Designing a minibinder against a deazaflavin-dependent oxidoreductase

The target is a nitroreductase family deazaflavin-dependent oxidoreductase from Actinomycetes.

Target sequence: MAERSAGTAREMNAEMTARLLAGPPQPLEEGGLALRVLHVPGRRSGRPQRTPLGVTRLDGHDYLVSPEPGRDWVRNVEAAGGCELLAGGTRDARRAVRASGAEAARAVARYLANTRAPWVLSRFPVPAGATPEEVEPHLAALAVFRLEPGSGGGR

Starting binder: SKNLANAFVEFVNDYEDSSEKEQDQMHEHLTELISEGVKKLEPGDEELFSMLRMVLKDLLKAFPEKRTEKVEEAIKVLLN

Folding the sequences together gives this model.
Amino acid sequence: MAERSAGTAREMNAEMTARLLAGPPQPLEEGGLALRVLHVPGRRSGRPQRTPLGVTRLDGHDYLVSPEPGRDWVRNVEAAGGCELLAGGTRDARRAVRASGAEAARAVARYLANTRAPWVLSRFPVPAGATPEEVEPHLAALAVFRLEPGSGGGR
Amino acid sequence: SKNLANAFVEFVNDYEDSSEKEQDQMHEHLTELISEGVKKLEPGDEELFSMLRMVLKDLLKAFPEKRTEKVEEAIKVLLN
């Protein structure tokens, strides 16, 4: 839409990014969510892209969850096979593996349990509070990555 | 407090791909979350206070024209 500016979103991302990079990392607890700056090369431009987003921890694993597989950050992570999670002065290199089945469904359900935003909830094909069993049939419409330690450690 | 931060991150991520009506609803809902947070704010809750200030500052910078009554009340508590 002509009245909605990419510069406004870019400005908000830049402000959130600066704040997350300047302050200490948010604690990430089992069953919880913490903000990180996702750092990944753009799949078309090759230029670094930074996106603040929530990382979900469940059963000792970290997950990225999107209701829309077509989002730029989702496609960039898929193409790169990984990313860096930035917070404060830390750079946490990760491999990113597409999750499926019951594991992915549990990650989505946990993400939804930690989400209060109606505009986020409305983009999922299940209601807030959906069980993993209710989520599982809809996984093809979603993107879930399990984040694993990088092979050489982060830089 | 983490719920507000994630809600704001998702606001930023979804905003440009949303219709004008959806954007209006997102502003209304985010303003309500801020207002609720201010009402629940207790002395010494530095984590919630810092989060509310952060979100409010970012909103005012990006959308200076969206200064509703609830936003003005939040300014009085969080920025003054």

All structures and changes in binding described here are computed predictions, not measurements.

1. Binder loop residue E16 rests against target A9, and L30, in the binder's second helix, against target W119. What do E16L and L30Q do together? Result: Computed binding goes down sharply, and the starting design stays. The mutant cannot be placed reliably on the target. Polar glutamine may be a poor substitute for leucine beside tryptophan, but either mutation could be responsible.

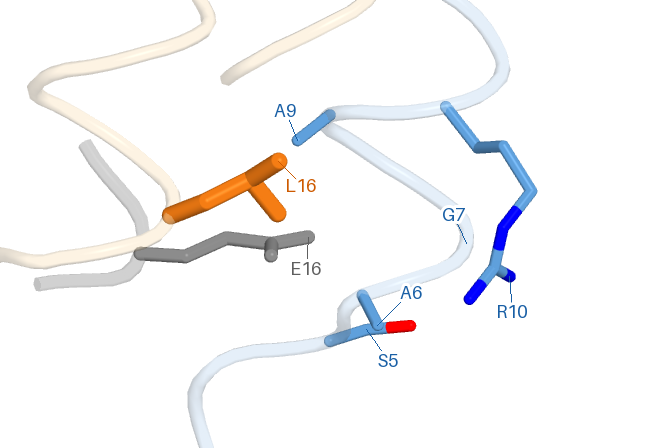
E16L overlaid on the earlier pose near target S5, A6, G7, A9 and R10, with the old side chain gray, the new one orange and target residues blue. Only one of the repeated predictions is pictured each time, with dashes for its possible hydrogen bonds; the text goes by what most predictions agree on, which may be fewer bonds.

2. Binder S18, in a loop, hydrogen-bonds to target R123 and, through its backbone, to target R4. How does S18W fare? Result: It ranks lower and is dropped. Its pose is uncertain, but tryptophan lacks serine's hydroxyl and may be too bulky here.

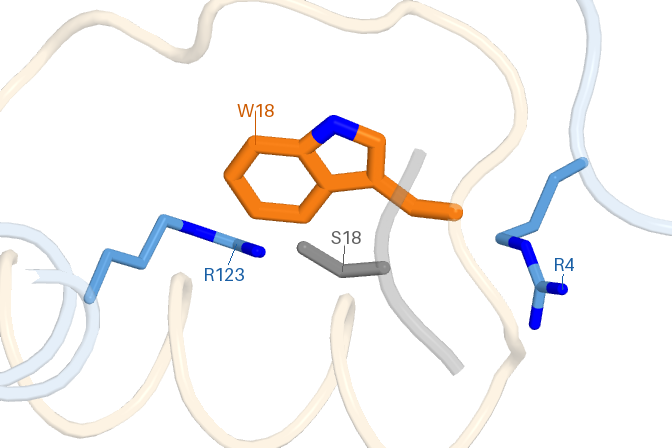
S18W overlaid on the earlier pose, with target R4 and R123.

3. In the binder's first helix, F11 contacts target M12 and W119, while binder N13 grazes target N13, T51 and P52. What follows from F11L with N13S? Result: The pair underperforms badly in silico and is set aside. No dependable pose emerges, so contacts cannot explain the loss or assign it to either mutation.

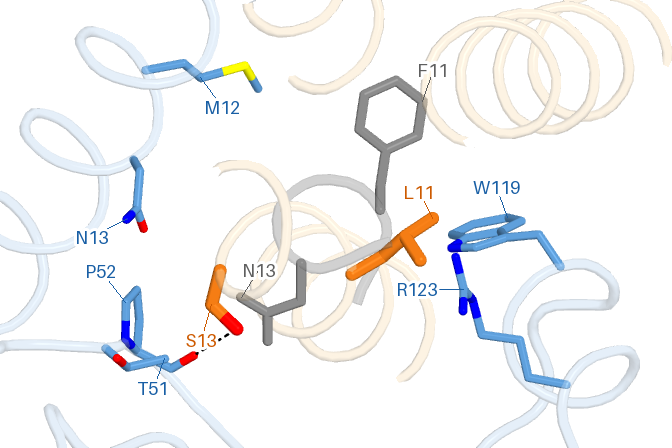
F11L and N13S, with target M12, N13, T51, P52, W119 and R123.

4. Binder loop residue F63 lies against target T8 and M12. What is the effect of F63N? Result: Computed binding goes down, so F63 stays. The model gives no clear placement, but a small polar amide probably covers the target's methionine less well than an aromatic ring does.

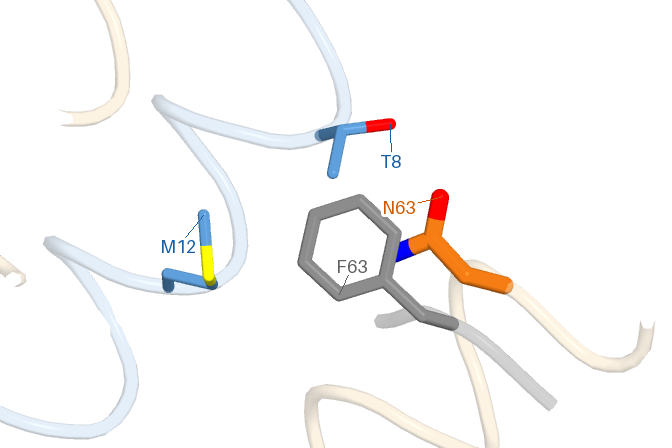
F63N overlaid on the earlier pose, with target T8 and M12.

5. Early in the binder's first helix, N3 touches target R116. How does N3Y compare? Result: It ranks about level with the starting design and is not adopted. The tyrosine touches target N114 instead, apparently trading one contact for another of similar worth.

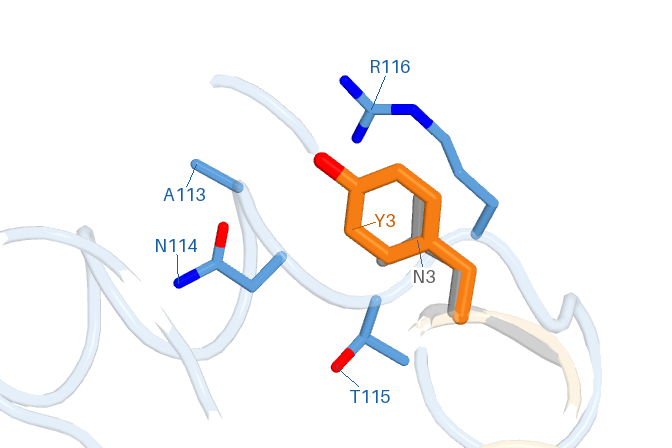
N3Y, with target A113, N114, T115 and R116.

6. M54, in the binder's third helix, meets M16 and R19 on a target helix. What does M54F do? Result: Computed binding goes up greatly, making this the best design so far. The ring keeps both contacts and adds target E15, while binder M51 now reaches target R19. A broad, rigid side chain probably covers the methionine and the nonpolar stems of its charged neighbours more fully.

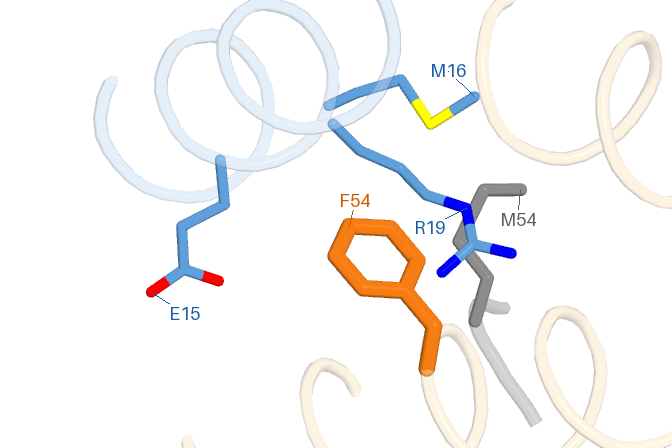
M54F, with target E15, M16 and R19.

7. With M54F in place, what happens when binder F11, which contacts target M12 and W119, is shortened by F11V? Result: The mutant outperforms its parent in silico and becomes the best design so far. Valine keeps only target W119, and the binder shifts. Binder N6 gains hydrogen bonds to target Y111, T115 and the G54 backbone, while binder A7, V12 and D14 lose some packing. The smaller side chain may let the helix settle more favorably.

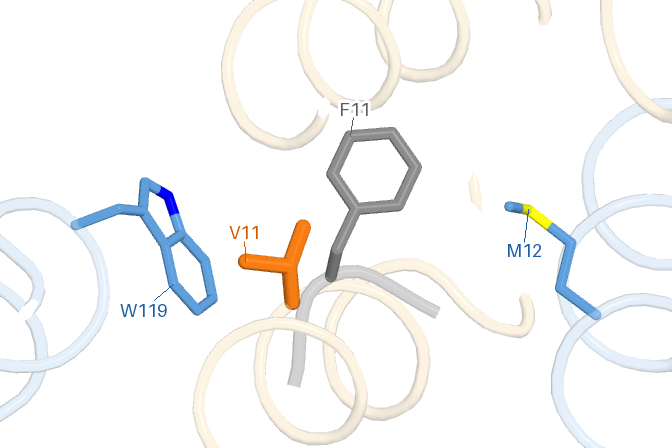
F11V, with target M12 and W119.

8. Binder E16 now lies against target A9 and R10. Where does E16W rank? Result: Far lower, so E16 stays. Tryptophan contacts target R10 and N13, and some packing appears elsewhere, but binder K2 loses its hydrogen bond to the target P27 backbone, and binder N6 loses those to target G54 and Y111. Accommodating the large ring may disturb the far end of the first helix.

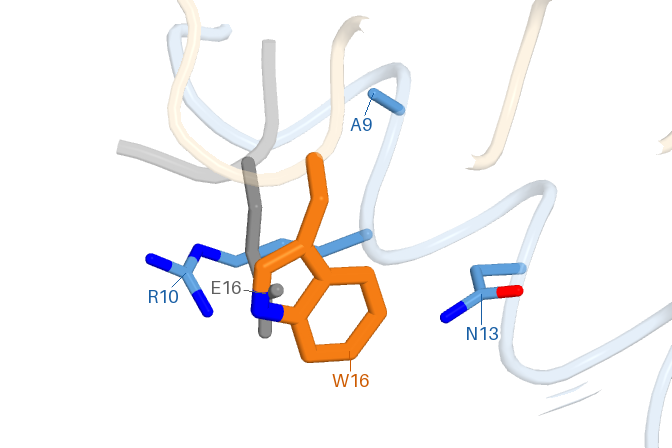
E16W, with target A9, R10 and N13.

9. Binder V11 leans on target W119. What comes of V11K? Result: Computed binding drops steeply, and valine is retained. There is no trustworthy pose to inspect, but a long, charged side chain plausibly suits this spot less well than a compact, nonpolar one.

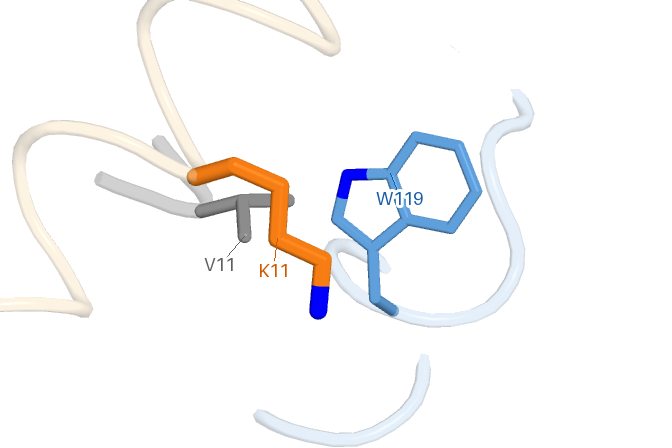
V11K, with target W119.

10. V9, in the binder's first helix, sits against target M16 and P52. How does V9W perform? Result: It ranks far below the best design so far and is discarded. The complex is not modelled with confidence; tryptophan probably needs more room than this site offers.

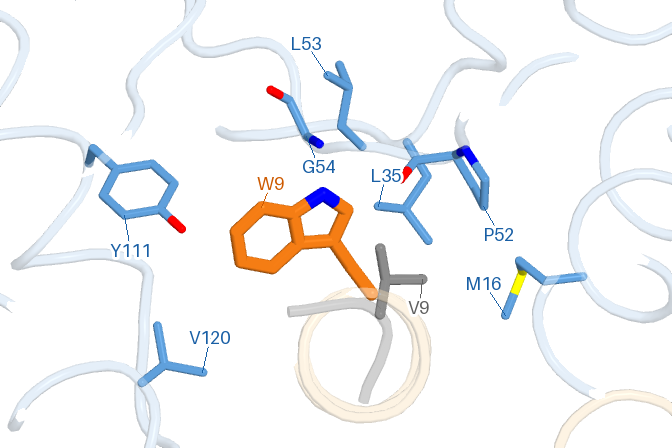
V9W, with target M16, L35, P52, L53, G54, Y111 and V120.

11. In the binder's second helix, M26 touches target T8, and binder H29 both packs against and hydrogen-bonds to target W119. What do M26R and H29M bring? Result: A large fall in computed binding, and neither is kept. The pose is unresolved. Losing histidine's hydrogen bond or adding arginine's charge could each be costly, and this mutant cannot separate them.

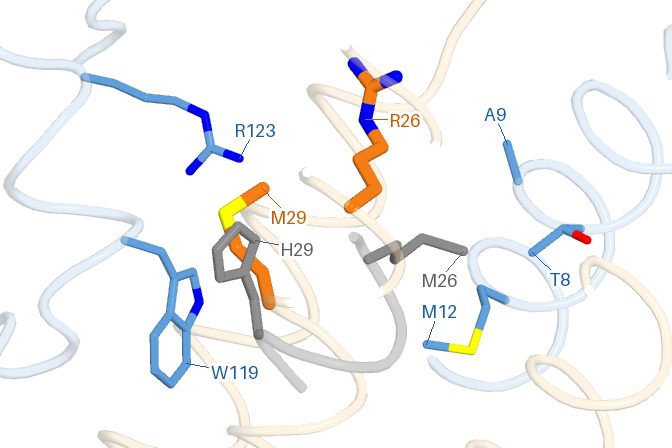
M26R and H29M, with target T8, A9, M12, W119 and R123.

12. Binder V12, in the first helix, contacts target A9 and M12, while binder loop residue S19 has no lasting partner on the target. What about V12L with S19H? Result: Computed binding is essentially unchanged, and the pair is not carried forward. Leucine also reaches target N13, and histidine finds no regular partner. Binder D17 gains a salt bridge to target R10, but binder N13 loses a hydrogen bond to the target P52 backbone. Such gains and losses may cancel.

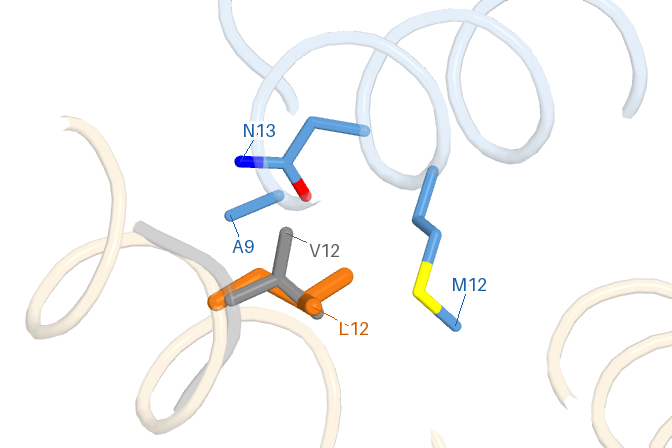
V12L, with target A9, M12 and N13.

13. E10, in the binder's first helix, forms a salt bridge with target R71, hydrogen-bonds to target Y111 and touches target V120. What does E10P do? Result: It underperforms heavily in silico and is dropped. No reliable pose is found. Proline cannot make those polar contacts and, lacking a backbone amide hydrogen, probably distorts the helix too.

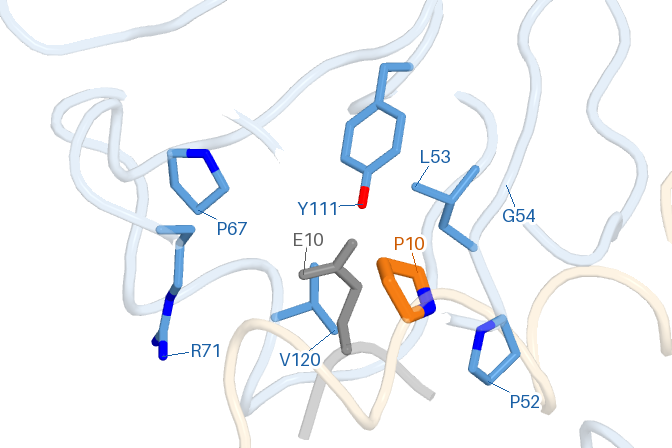
E10P, with target P52, L53, G54, P67, R71, Y111 and V120.

14. In the best design so far, binder S18 has no persistent target contact. How does S18L fare? Result: Computed binding goes down sharply, so serine stays. Leucine reaches target W119 and the binder moves, gaining packing along its first helix while binder N6 loses target L33, G54 and Y111. As with tryptophan at this position, bulk may interfere with a more favorable pose.

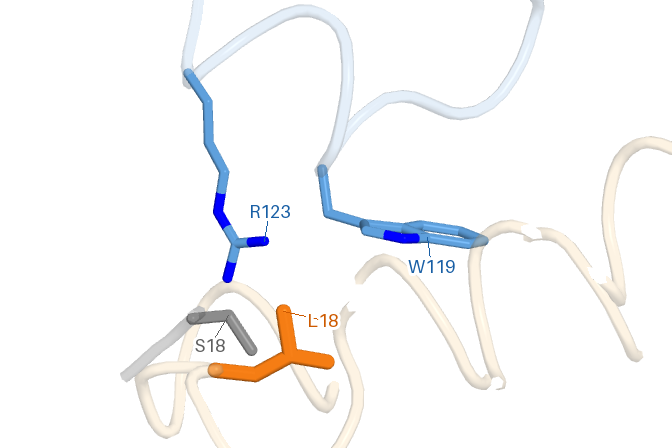
S18L, with the old binder overlaid on the new pose beside target W119 and R123.

15. Binder A7, in the first helix, only brushes target T115, A117 and V120, and binder L30 now rests on target M12. What is the effect of A7Q with L30E? Result: The mutant ranks much lower and is set aside. Its placement is uncertain. Glutamine may crowd a tight space, or glutamate may bring charge into a nonpolar contact; neither is tested alone.

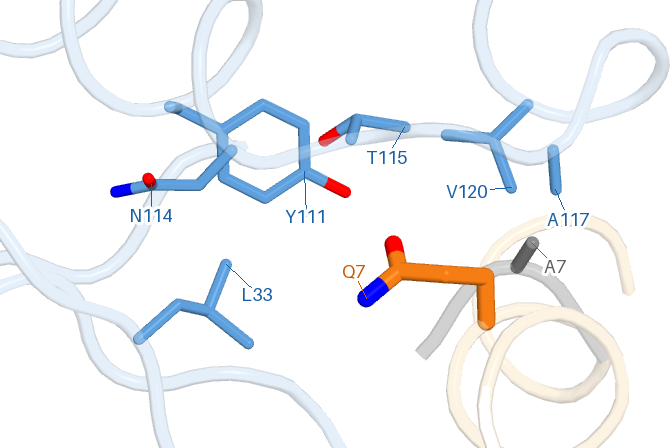
A7Q, with target L33, Y111, N114, T115, A117 and V120.

16. E20, in the binder's second helix, makes no consistent contact with the target. What happens when E20K reverses its charge? Result: Computed binding falls a long way, and E20 stays. Lysine has no stable partner either. Binder E16 loses target R10, and binder D14 moves away from the like-charged target E68, but these small changes do not explain so large a loss.

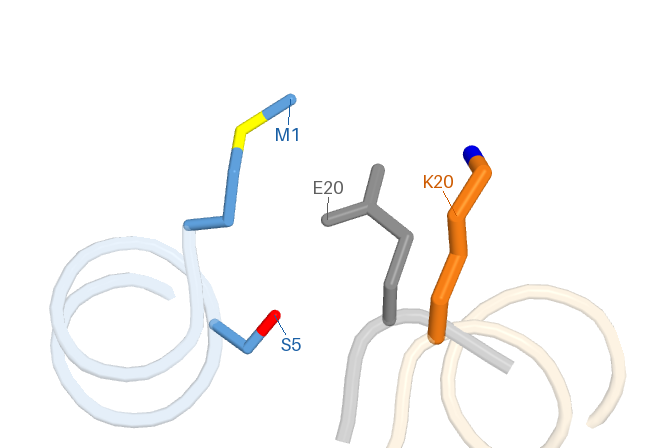
E20K, with target M1 and S5.

17. Binder E10 engages target R71, Y111 and V120, while D58, in the binder's third helix, lies against target M12 and E15. How do E10D and D58N perform together? Result: They outperform the parent by a wide margin in silico, giving a new best design so far. The pose shifts, and binder D10 trades the old polar contacts for packing against target A117, W119 and V120. Binder N58 keeps target M12 and hydrogen-bonds to target E15, while binder N6 leaves target L33 and G54 and bonds to target Q26. Removing a negative charge beside target E15 may help, as may the shorter acid, but neither mutation can be credited alone.

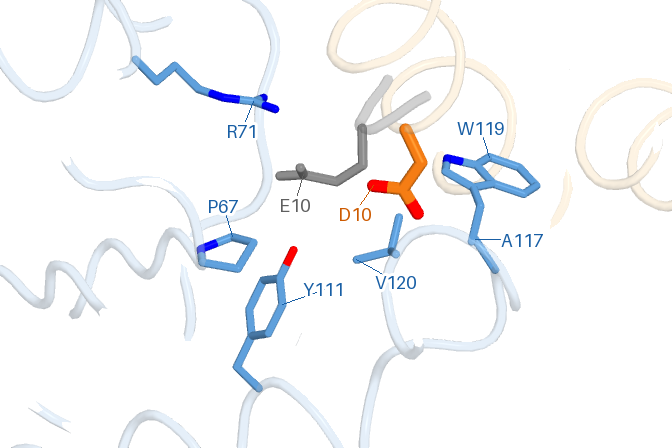
E10D, with target P67, R71, Y111, A117, W119 and V120.

18. Binder S18 now skims target R123, while E22, in the binder's second helix, contacts target W119 and forms a salt bridge with that same arginine. What do S18A and E22K change? Result: The ranking hardly moves, and neither is adopted. Alanine has no regular contact, and lysine stays on target W119, near the like charge of target R123. Binder D10 gains a backbone hydrogen bond to target W119. The salt bridge may be dispensable, or its loss may be offset.

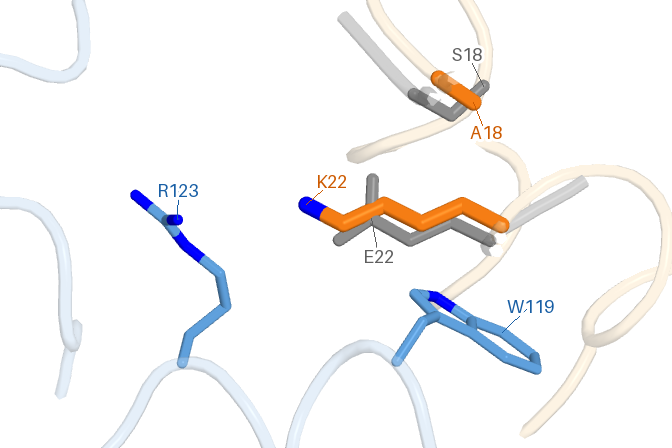
S18A and E22K, with target W119 and R123.

The best design overall comes from mutant 17. It carries E10D, F11V, M54F and D58N, ranks far higher than the start, and has a confidently predicted interface.

Final binder: SKNLANAFVDVVNDYEDSSEKEQDQMHEHLTELISEGVKKLEPGDEELFSMLRFVLKNLLKAFPEKRTEKVEEAIKVLLN

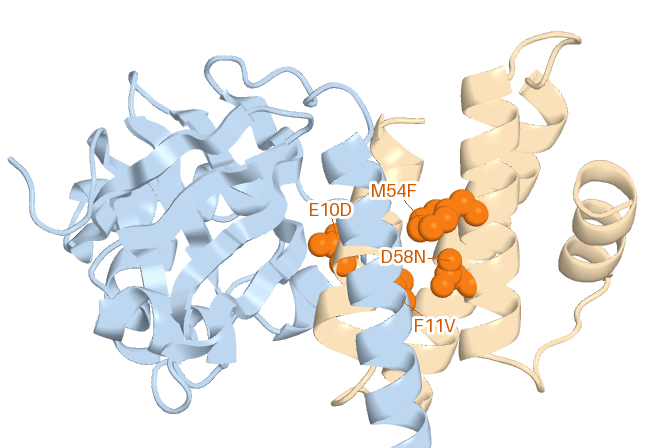
The final complex, with the target pale blue, the binder pale orange and side chains that differ from the start as orange spheres.

The predictions favor a binder that covers the target helix bearing M12, E15, M16 and R19, along with the patch around target W119. On the helix side, the clearest preference is an aromatic ring at binder position 54. Nonpolar binder F8, V9 and V12 also cover the methionines, and neutral binder N58 offers target E15 a hydrogen bond. Against target W119, the predictions favor a compact, nonpolar valine at binder position 11, accompanied by binder D10, M26 and H29. The short acid at position 10 and the amide at 58 are supported only as a pair.

On the binder, the predictions disfavor bulky replacements at positions 9, 16 and 18, proline at 10, lysine at 11 or 20, and asparagine at 63. Polar replacements for binder L30 also look unfavorable, though they appear only alongside other mutations. Added packing can coincide with lost hydrogen bonds elsewhere and lower computed binding, so each side chain is best judged by its predicted effect on the whole interface.